An arginine in a loop, just past a helix that displays a leucine and a phenylalanine, is the landmark of this site. It belongs to a predicted PIN-domain nuclease from Thermoflexus hugenholtzii, a potential toxin-antitoxin component, and the binder is a 92-residue helical miniprotein.

Target sequence: MRFLLNMNMPRSLSKHLQDKGYSCRHAGDIGLSHAEDWQIIEEARRQEEIILTHDLDYGRLLAFTRQSSPSIIIFRTRRSQPDQIFQKLIDILPQVEEYLRRGSIIVVEDQIIRIRRLPFDEPRR

Starting binder: MREFMRRLREILLKMRDALKKGDDKAFDKAFKEMQDFADEVEKILEELGIEDPILEFFVDLVKFMAEKGYSRESVFQNSLIFYRNVEKELAQ

Computed backbone of the complex, before any changes:
């Protein structure tokens, strides 16, 4: 699996993922520090990367524009230290791998994960 | 749906032309036209009790972009992406 972290994600998370053998890029390291949301989405799609973010707006934009990729993981946990995000991601990956492969938005909360396949069937949820 | 796509395409062409000319006032006028169109669509859906996901997505997209304050280029590109994806869906 390949990951792209947007600007609101810590760079140290990139290192944790790379140490586990994942491909991981950070928007700030690839000249996308000032990129608009549609540009981040397009880059991740082109490179077949999963977007990691805290920003629900990426999910909303993908839904509203009727896109089927890329997959996005949105972290909405109360504790957002890099190690905690990393551990949560590693814990859930086996469960969600096929959803990520097929195009999904995954919202990770403290006690649950919410999975919606792309493209969305209904916008007002 | 054919009329919806035709009207949306017309607005997108105005936005594209405004961007090519660097005409910010023309772009803003076209985006206001898109917002008014979304309001019209929303009213029709409510008055007729129609559930149409494509039209609902359009309304939600336009409101979202207006609230976020996206750049003119982003407004155009997100709207074009929506149009093209719907066009592909209808062609199936």
């Amino acid at each position: 699996m390949r990951f792209l972290l947007n600007m609101n994600m810590p760079r140290s998370l990139s290192k944790h993922l790379q140490d586990k053998g994942y491909s991981c890029r950070h928007a700030g390291d690839i000249g996308l520090s000032h990129a608009e949301d549609w540009q981040i989405i397009e880059e991740a799609r082109r490179q077949e990367e999963i977007i990691l973010t805290h920003d629900l707006d990426y999910g909303r934009l993908l839904a509203f524009t009727r896109q089927s990729s890329p997959s996005i993981i949105i972290f909405r946990t109360r504790r957002s230290q890099p190690d905690q995000i990393f551990q949560k991601l590693i814990d859930i990956l086996p469960q969600v791998e096929e959803y990520l492969r097929r195009g999904s938005i995954i919202v990770v909360e403290d006690q649950i994960i919410r999975i919606r396949r792309l493209p969305f069937d209904e916008p007002r949820r | 749906m054919r009329e919806f796509m035709r009207r949306l395409r017309e607005i997108l062409l105005k936005m594209r032309d405004a961007l090519k000319k660097g005409d910010d006032k023309a772009f803003d006028k076209a985006f206001k036209e898109m917002q008014d169109f979304a309001d019209e669509v929303e009213k029709i859906l409510e008055e007729l009790g129609i559930e149409d996901p494509i039209l609902e997505f359009f309304v939600d997209l336009v409101k979202f972009m207006a609230e976020k304050g996206y750049s003119r280029e982003s407004v155009f590109q997100n709207s074009l992406i929506f149009y093209r994806n719907v066009e592909k869906e209808l062609a199936q």

Every structure here is modelled, and every verdict on binding is a prediction drawn from the modelled interface, not a measurement. Each mutant is built from the best design so far and compared with it.

## Two sites on helix 4

Problem: What do the binder replacements F82I and E89L do together?

Solution: The mutant ranks far lower, with no reliable docked structure, and is dropped. Binder F82 originally rests against target T65 and R66, while binder E89 forms a salt bridge with that arginine. Losing the ring, the charge or both could be responsible.

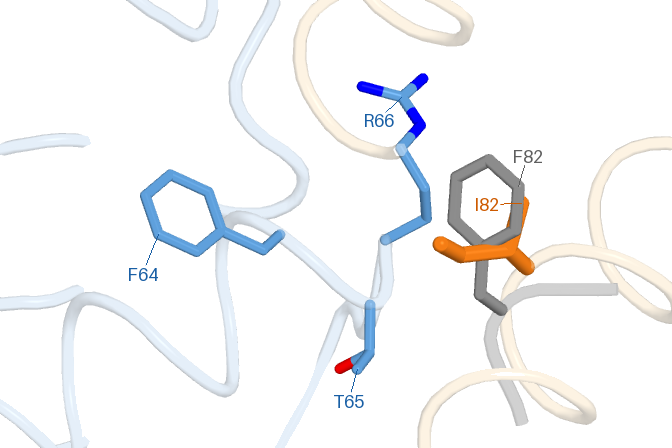
F82I laid onto the earlier design's pose near target F64, T65 and R66, with the old side chain gray, the new one orange and target residues blue. Each close-up shows one of several predicted models, with close polar atoms joined by dashes; the text counts only contacts that most of the models share.

## A loop serine

Problem: How does S71Y, in the loop between binder helices 3 and 4, fare?

Solution: The modelled interface deteriorates sharply, and the mutant cannot be placed with confidence. The serine, which stays, donates a hydrogen bond to target E36. Tyrosine also has a hydroxyl, but its ring probably holds it too far out to serve.

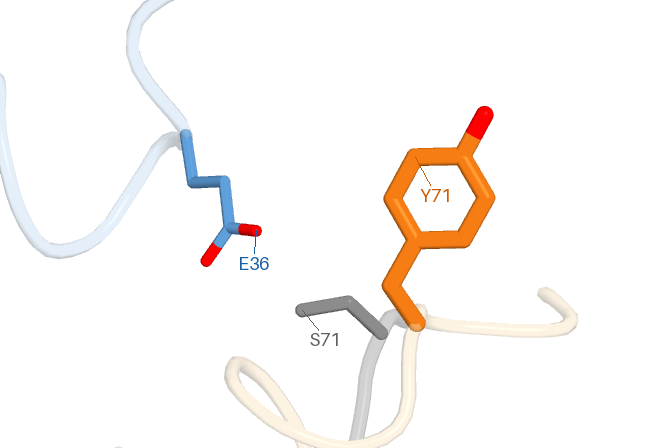
S71Y beside target E36.

## Positions 53 and 85

Problem: What follows from combining P53A in binder helix 3 with N85Q in helix 4?

Solution: The pair is predicted to be strongly deleterious, leaves the pose uncertain and is discarded. Binder P53 only grazes target D121 and P123, whereas binder N85 hydrogen-bonds to the backbone of target T65 and R66. Lengthening that amide is the likelier culprit, though the replacements are not separated.

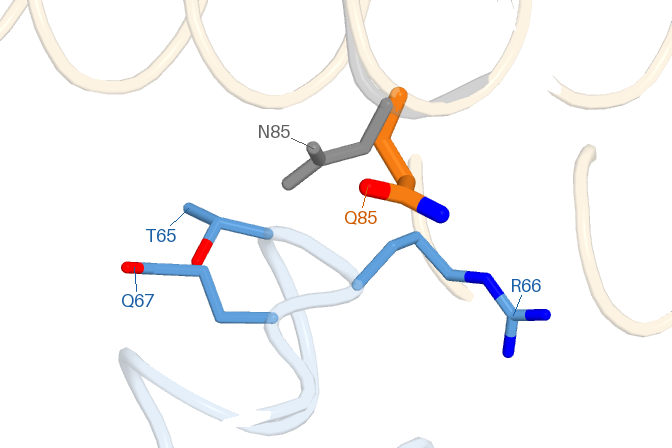
N85Q laid onto the earlier design's pose near target T65, R66 and Q67.

## Serine at 85

Problem: What happens with N85S alone?

Solution: It comes out far behind in the prediction, again without a dependable pose. Serine is polar but probably too short to reproduce the hydrogen bonds to the target backbone or the contact with target R66. Asparagine, which is retained, seems to have the right reach.

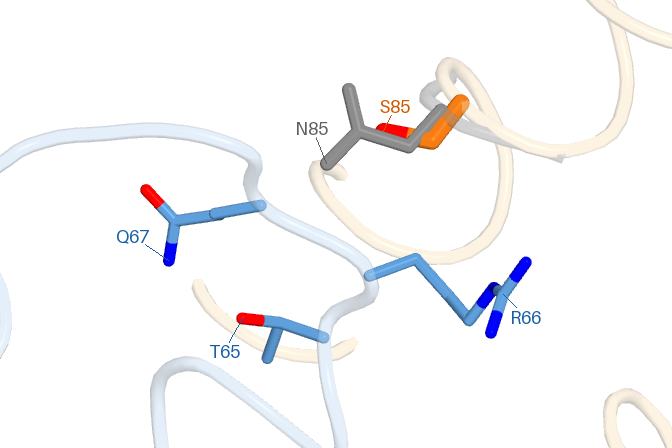
N85S laid onto the earlier design's pose near target T65, R66 and Q67.

## Positions 57 and 74

Problem: What is the effect of F57D in binder helix 3 with S74A in helix 4?

Solution: The modelled interface improves, and this mutant becomes the best design so far. The phenylalanine lay across target A63, F64, R66 and F120 through P123. Aspartate keeps only target F64 and R66 but adds a salt bridge to the arginine, which binder I54 now also touches. Binder E56 loses contact with target P123.

At binder position 74, alanine gives up hydrogen bonds to target E36 and W38 and merely brushes them. The new charge pair is a plausible source of the gain, but neither replacement can be credited alone.

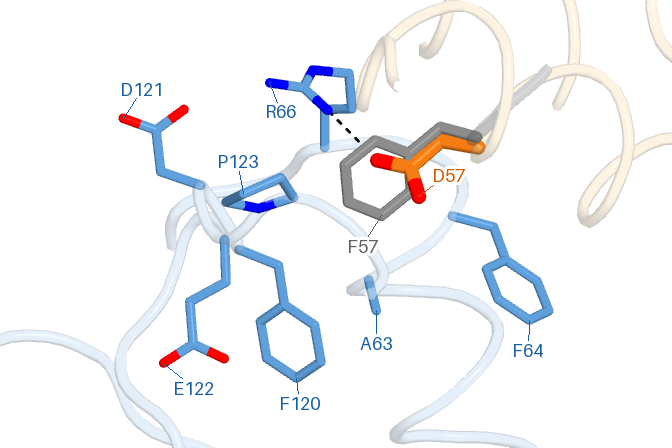
F57D among target residues including F64, R66 and F120 through P123.

## Two glutamates

Problem: How does the binder respond to D57E with Q77E?

Solution: The mutant ranks much lower, yields no trustworthy pose and is set aside. Binder D57 gains a carbon in its link to target R66, while binder Q77, which leans on target W38, becomes charged near an acidic stretch. Either change might disturb the fit.

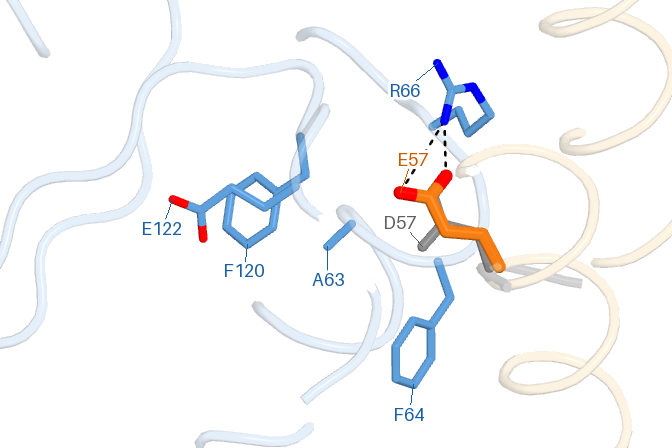
D57E near target F64, R66 and E122.

## Neighbors on helix 3

Problem: What if D57E is paired with E56V?

Solution: This is predicted to destabilize the complex greatly, so neither is kept. Valine at binder position 56 loses the glutamate's salt bridge with target R124 and finds no lasting partner. Binder E57 still pairs with target R66 but no longer lies against target F64. Both losses may contribute.

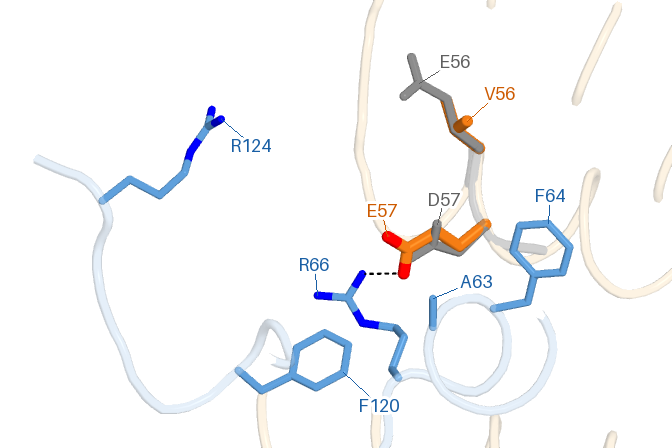
D57E and E56V near target F64, R66 and R124.

## An isomer at 61

Problem: How does L61I in binder helix 3 compare?

Solution: It ranks lower, and leucine stays. Both side chains touch target F64 and T65, so the contacts do not explain the drop. Isoleucine branches nearer the backbone and may suit this patch, or the helix, less well.

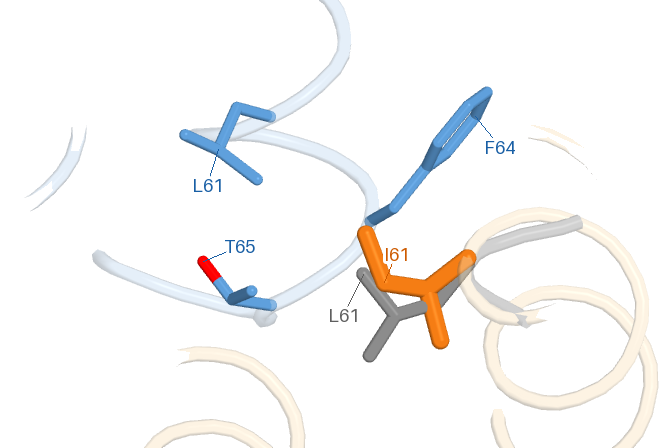
L61I facing target L61, F64 and T65.

## Aspartate at 78

Problem: What does N78D do in binder helix 4?

Solution: It is predicted to be deleterious and is not adopted. Aspartate meets target L61 just as asparagine does, but a charge beside that nonpolar side chain is probably costly. Binder I54 also loses touch with target R66, and binder K68 its close fit against target D57.

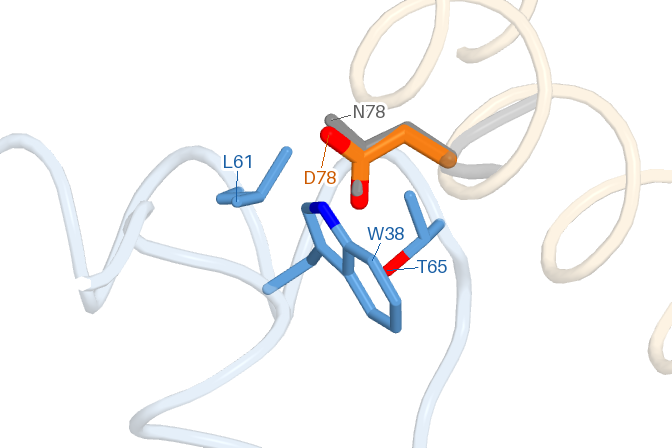
N78D near target W38, L61 and T65.

## A loop tyrosine

Problem: What comes of the binder replacement Y70M?

Solution: It is predicted to be neutral, so tyrosine remains. Methionine cannot make the hydrogen bond to target D37 and only skims target L61. Binder K68 stops resting against target D57 and sits near the like-charged target R60. The tyrosine's hydrogen bond therefore looks dispensable.

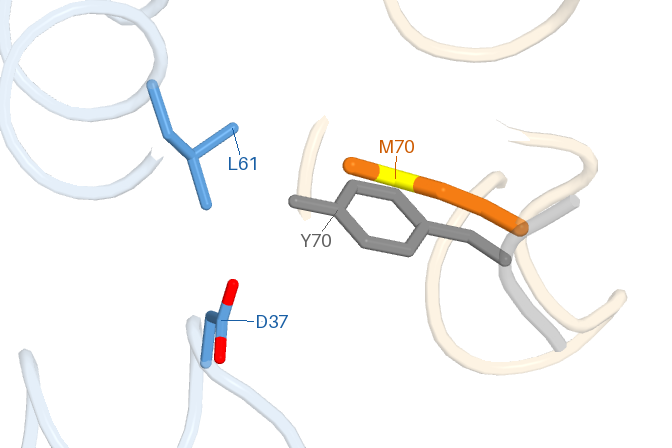
Y70M near target D37 and L61.

## A hydroxyl at 64

Problem: How does F64Y in binder helix 3 turn out?

Solution: The modelled interface deteriorates greatly, and the mutant is dropped. The phenylalanine nestles among target D57, R60, L61 and F64. Tyrosine gains a hydrogen bond to target D57 but loses target R60 and L61. Binder K68 also loses packing against target D57, and binder Y70 its bond to target D37. Accommodating the hydroxyl probably pulls the ring from its seat.

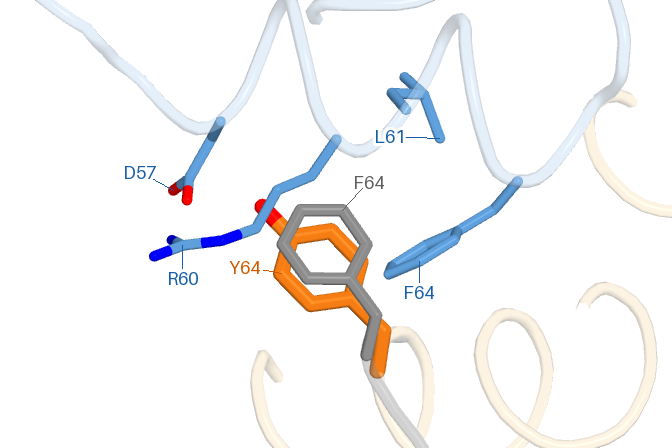
F64Y among target D57, R60, L61 and F64.

## The amino terminus

Problem: What does M1Q do at the start of the binder?

Solution: It comes out ahead in the prediction and is carried forward alongside F57D and S74A. Neither methionine nor glutamine makes sustained contact with the target. A salt bridge appears elsewhere, between binder K88 and target D121, but the contacts do not show how this replacement would cause it.

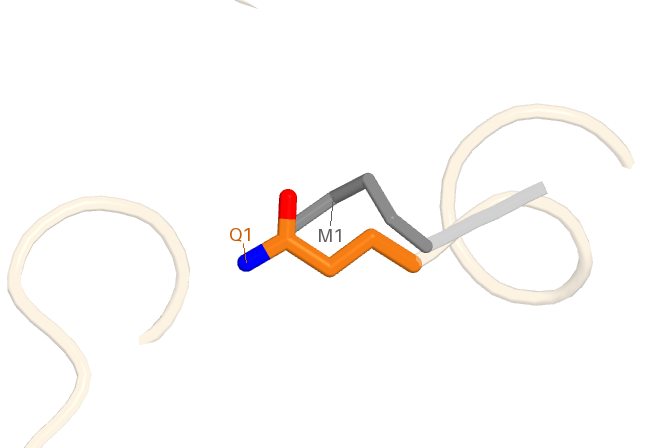
M1Q, with no target residue close enough to be drawn.

## Alanine at 81

Problem: What is the effect of I81A in binder helix 4?

Solution: The ranking is essentially unchanged, and isoleucine is retained. It sits against target Q67, whereas alanine makes only glancing contact with target T65 and Q67. Nonpolar bulk beside this polar loop residue apparently contributes little.

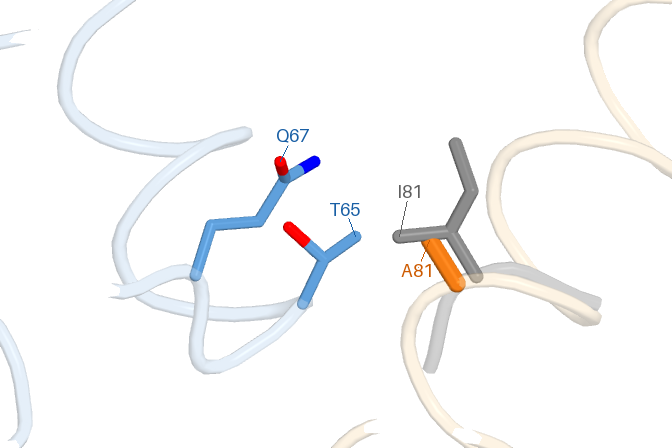
I81A near target T65 and Q67.

## Revisiting 57 and 74

Problem: What happens when D57F and A74S restore two of the binder's starting residues?

Solution: The mutant falls far behind in the prediction and is discarded. The ring regains its broad footprint on the target, and the serine its hydrogen bonds to target E36 and W38. However, target R66 loses both its salt bridge from binder position 57 and its contact with binder I54, and binder K88 parts from target D121. More contacts need not mean a better modelled interface.

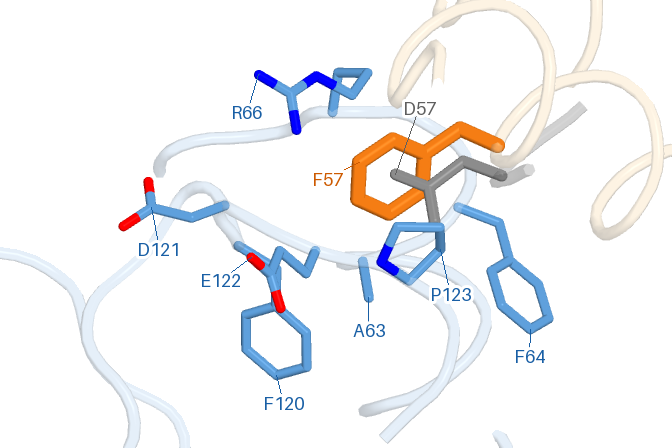
D57F among target residues including F64, R66 and F120 through P123.

## Glutamate at 57

Problem: How does D57E fare by itself in the binder?

Solution: It is predicted to destabilize the complex severely, so aspartate stays. The salt bridge with target R66 survives, but contact with target F64 disappears, as does the bridge from binder K88 to target D121. Charge alone appears insufficient, and the extra carbon could account for much of the drop in both earlier glutamate mutants.

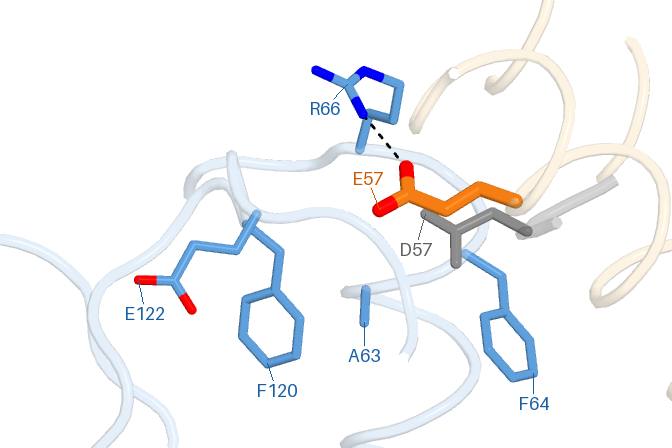
D57E near target F64, R66 and E122.

## Leucine at 78

Problem: What does the binder replacement N78L bring?

Solution: It ranks lower and is not kept. Leucine reaches target W38 and T65 as well as target L61, while binder K68 loses packing against target D57. The added bulk may shift the fit. Since aspartate also ranks lower, this position seems to prefer a compact, uncharged side chain.

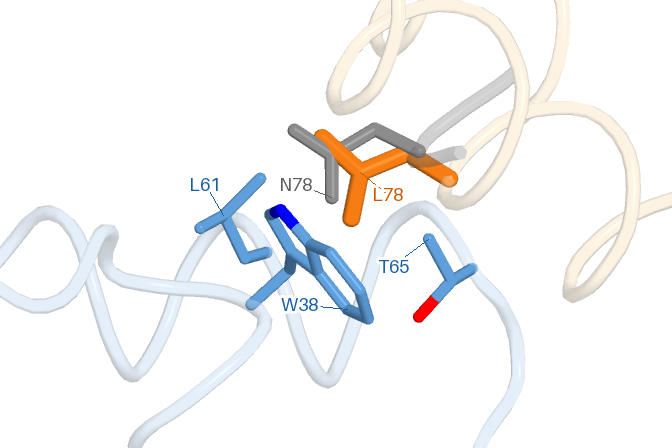
N78L near target W38, L61 and T65.

## Positions 48 and 91

Problem: What do L48G in binder helix 2 and A91S in helix 4 do together?

Solution: They are predicted to be neutral and are not adopted. Neither position holds a contact with the target, before or after. The bridge from binder K88 to target D121 vanishes without evident cost, which casts doubt on it as the explanation for M1Q.

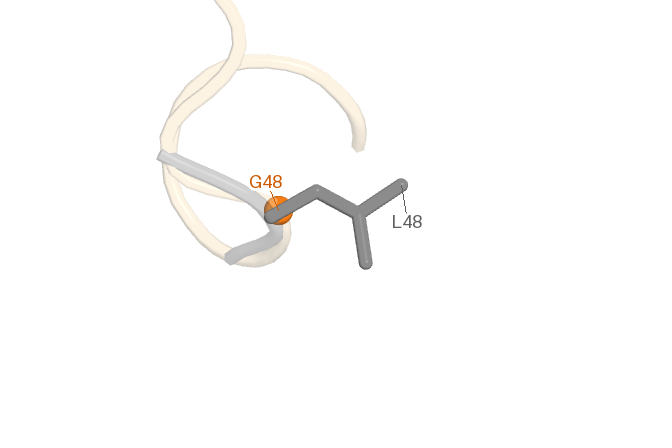
L48G, with no target residue close enough to be drawn.

## What the predictions favor

The best design overall carries M1Q, F57D and S74A. It ranks far above the start, and its interface is predicted with confidence.

Final binder: QREFMRRLREILLKMRDALKKGDDKAFDKAFKEMQDFADEVEKILEELGIEDPILEDFVDLVKFMAEKGYSREAVFQNSLIFYRNVEKELAQ

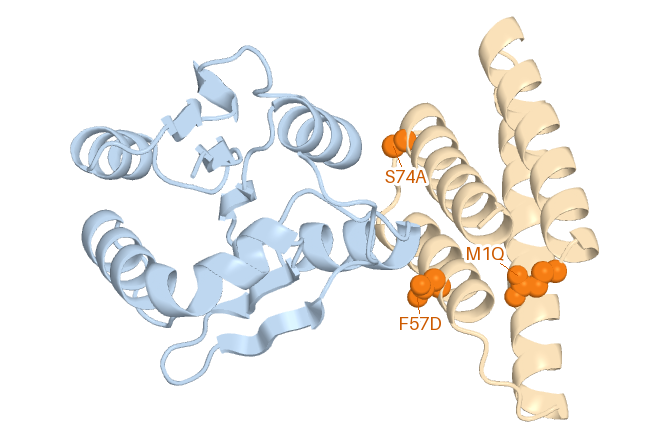
The whole final complex, with the target pale blue, the binder pale orange and side chains that differ from the start as orange spheres.

The predictions favor surrounding target R66 with a short acid at binder position 57, tested together with alanine at 74, and an asparagine at 85 that bonds to the target backbone. Binder F82 and E89 join this cluster, though they are tested only as a pair. The helix bearing target L61 and F64 is best met by binder leucine at 61, phenylalanine at 64 and asparagine at 78, and target E36 by a small serine at binder position 71.

Binder positions 70 and 81 look tolerant, and the predicted benefit of glutamine at position 1 remains unexplained. The predictions argue against lengthening the binder's acid at 57, shortening its side chain at 85, adding a hydroxyl at 64, a ring at 71 or a beta-branch at 61, and placing charge or bulk at 78. An extra hydrogen bond or a wider footprint does not appear to make up for a side chain that fits its place less well.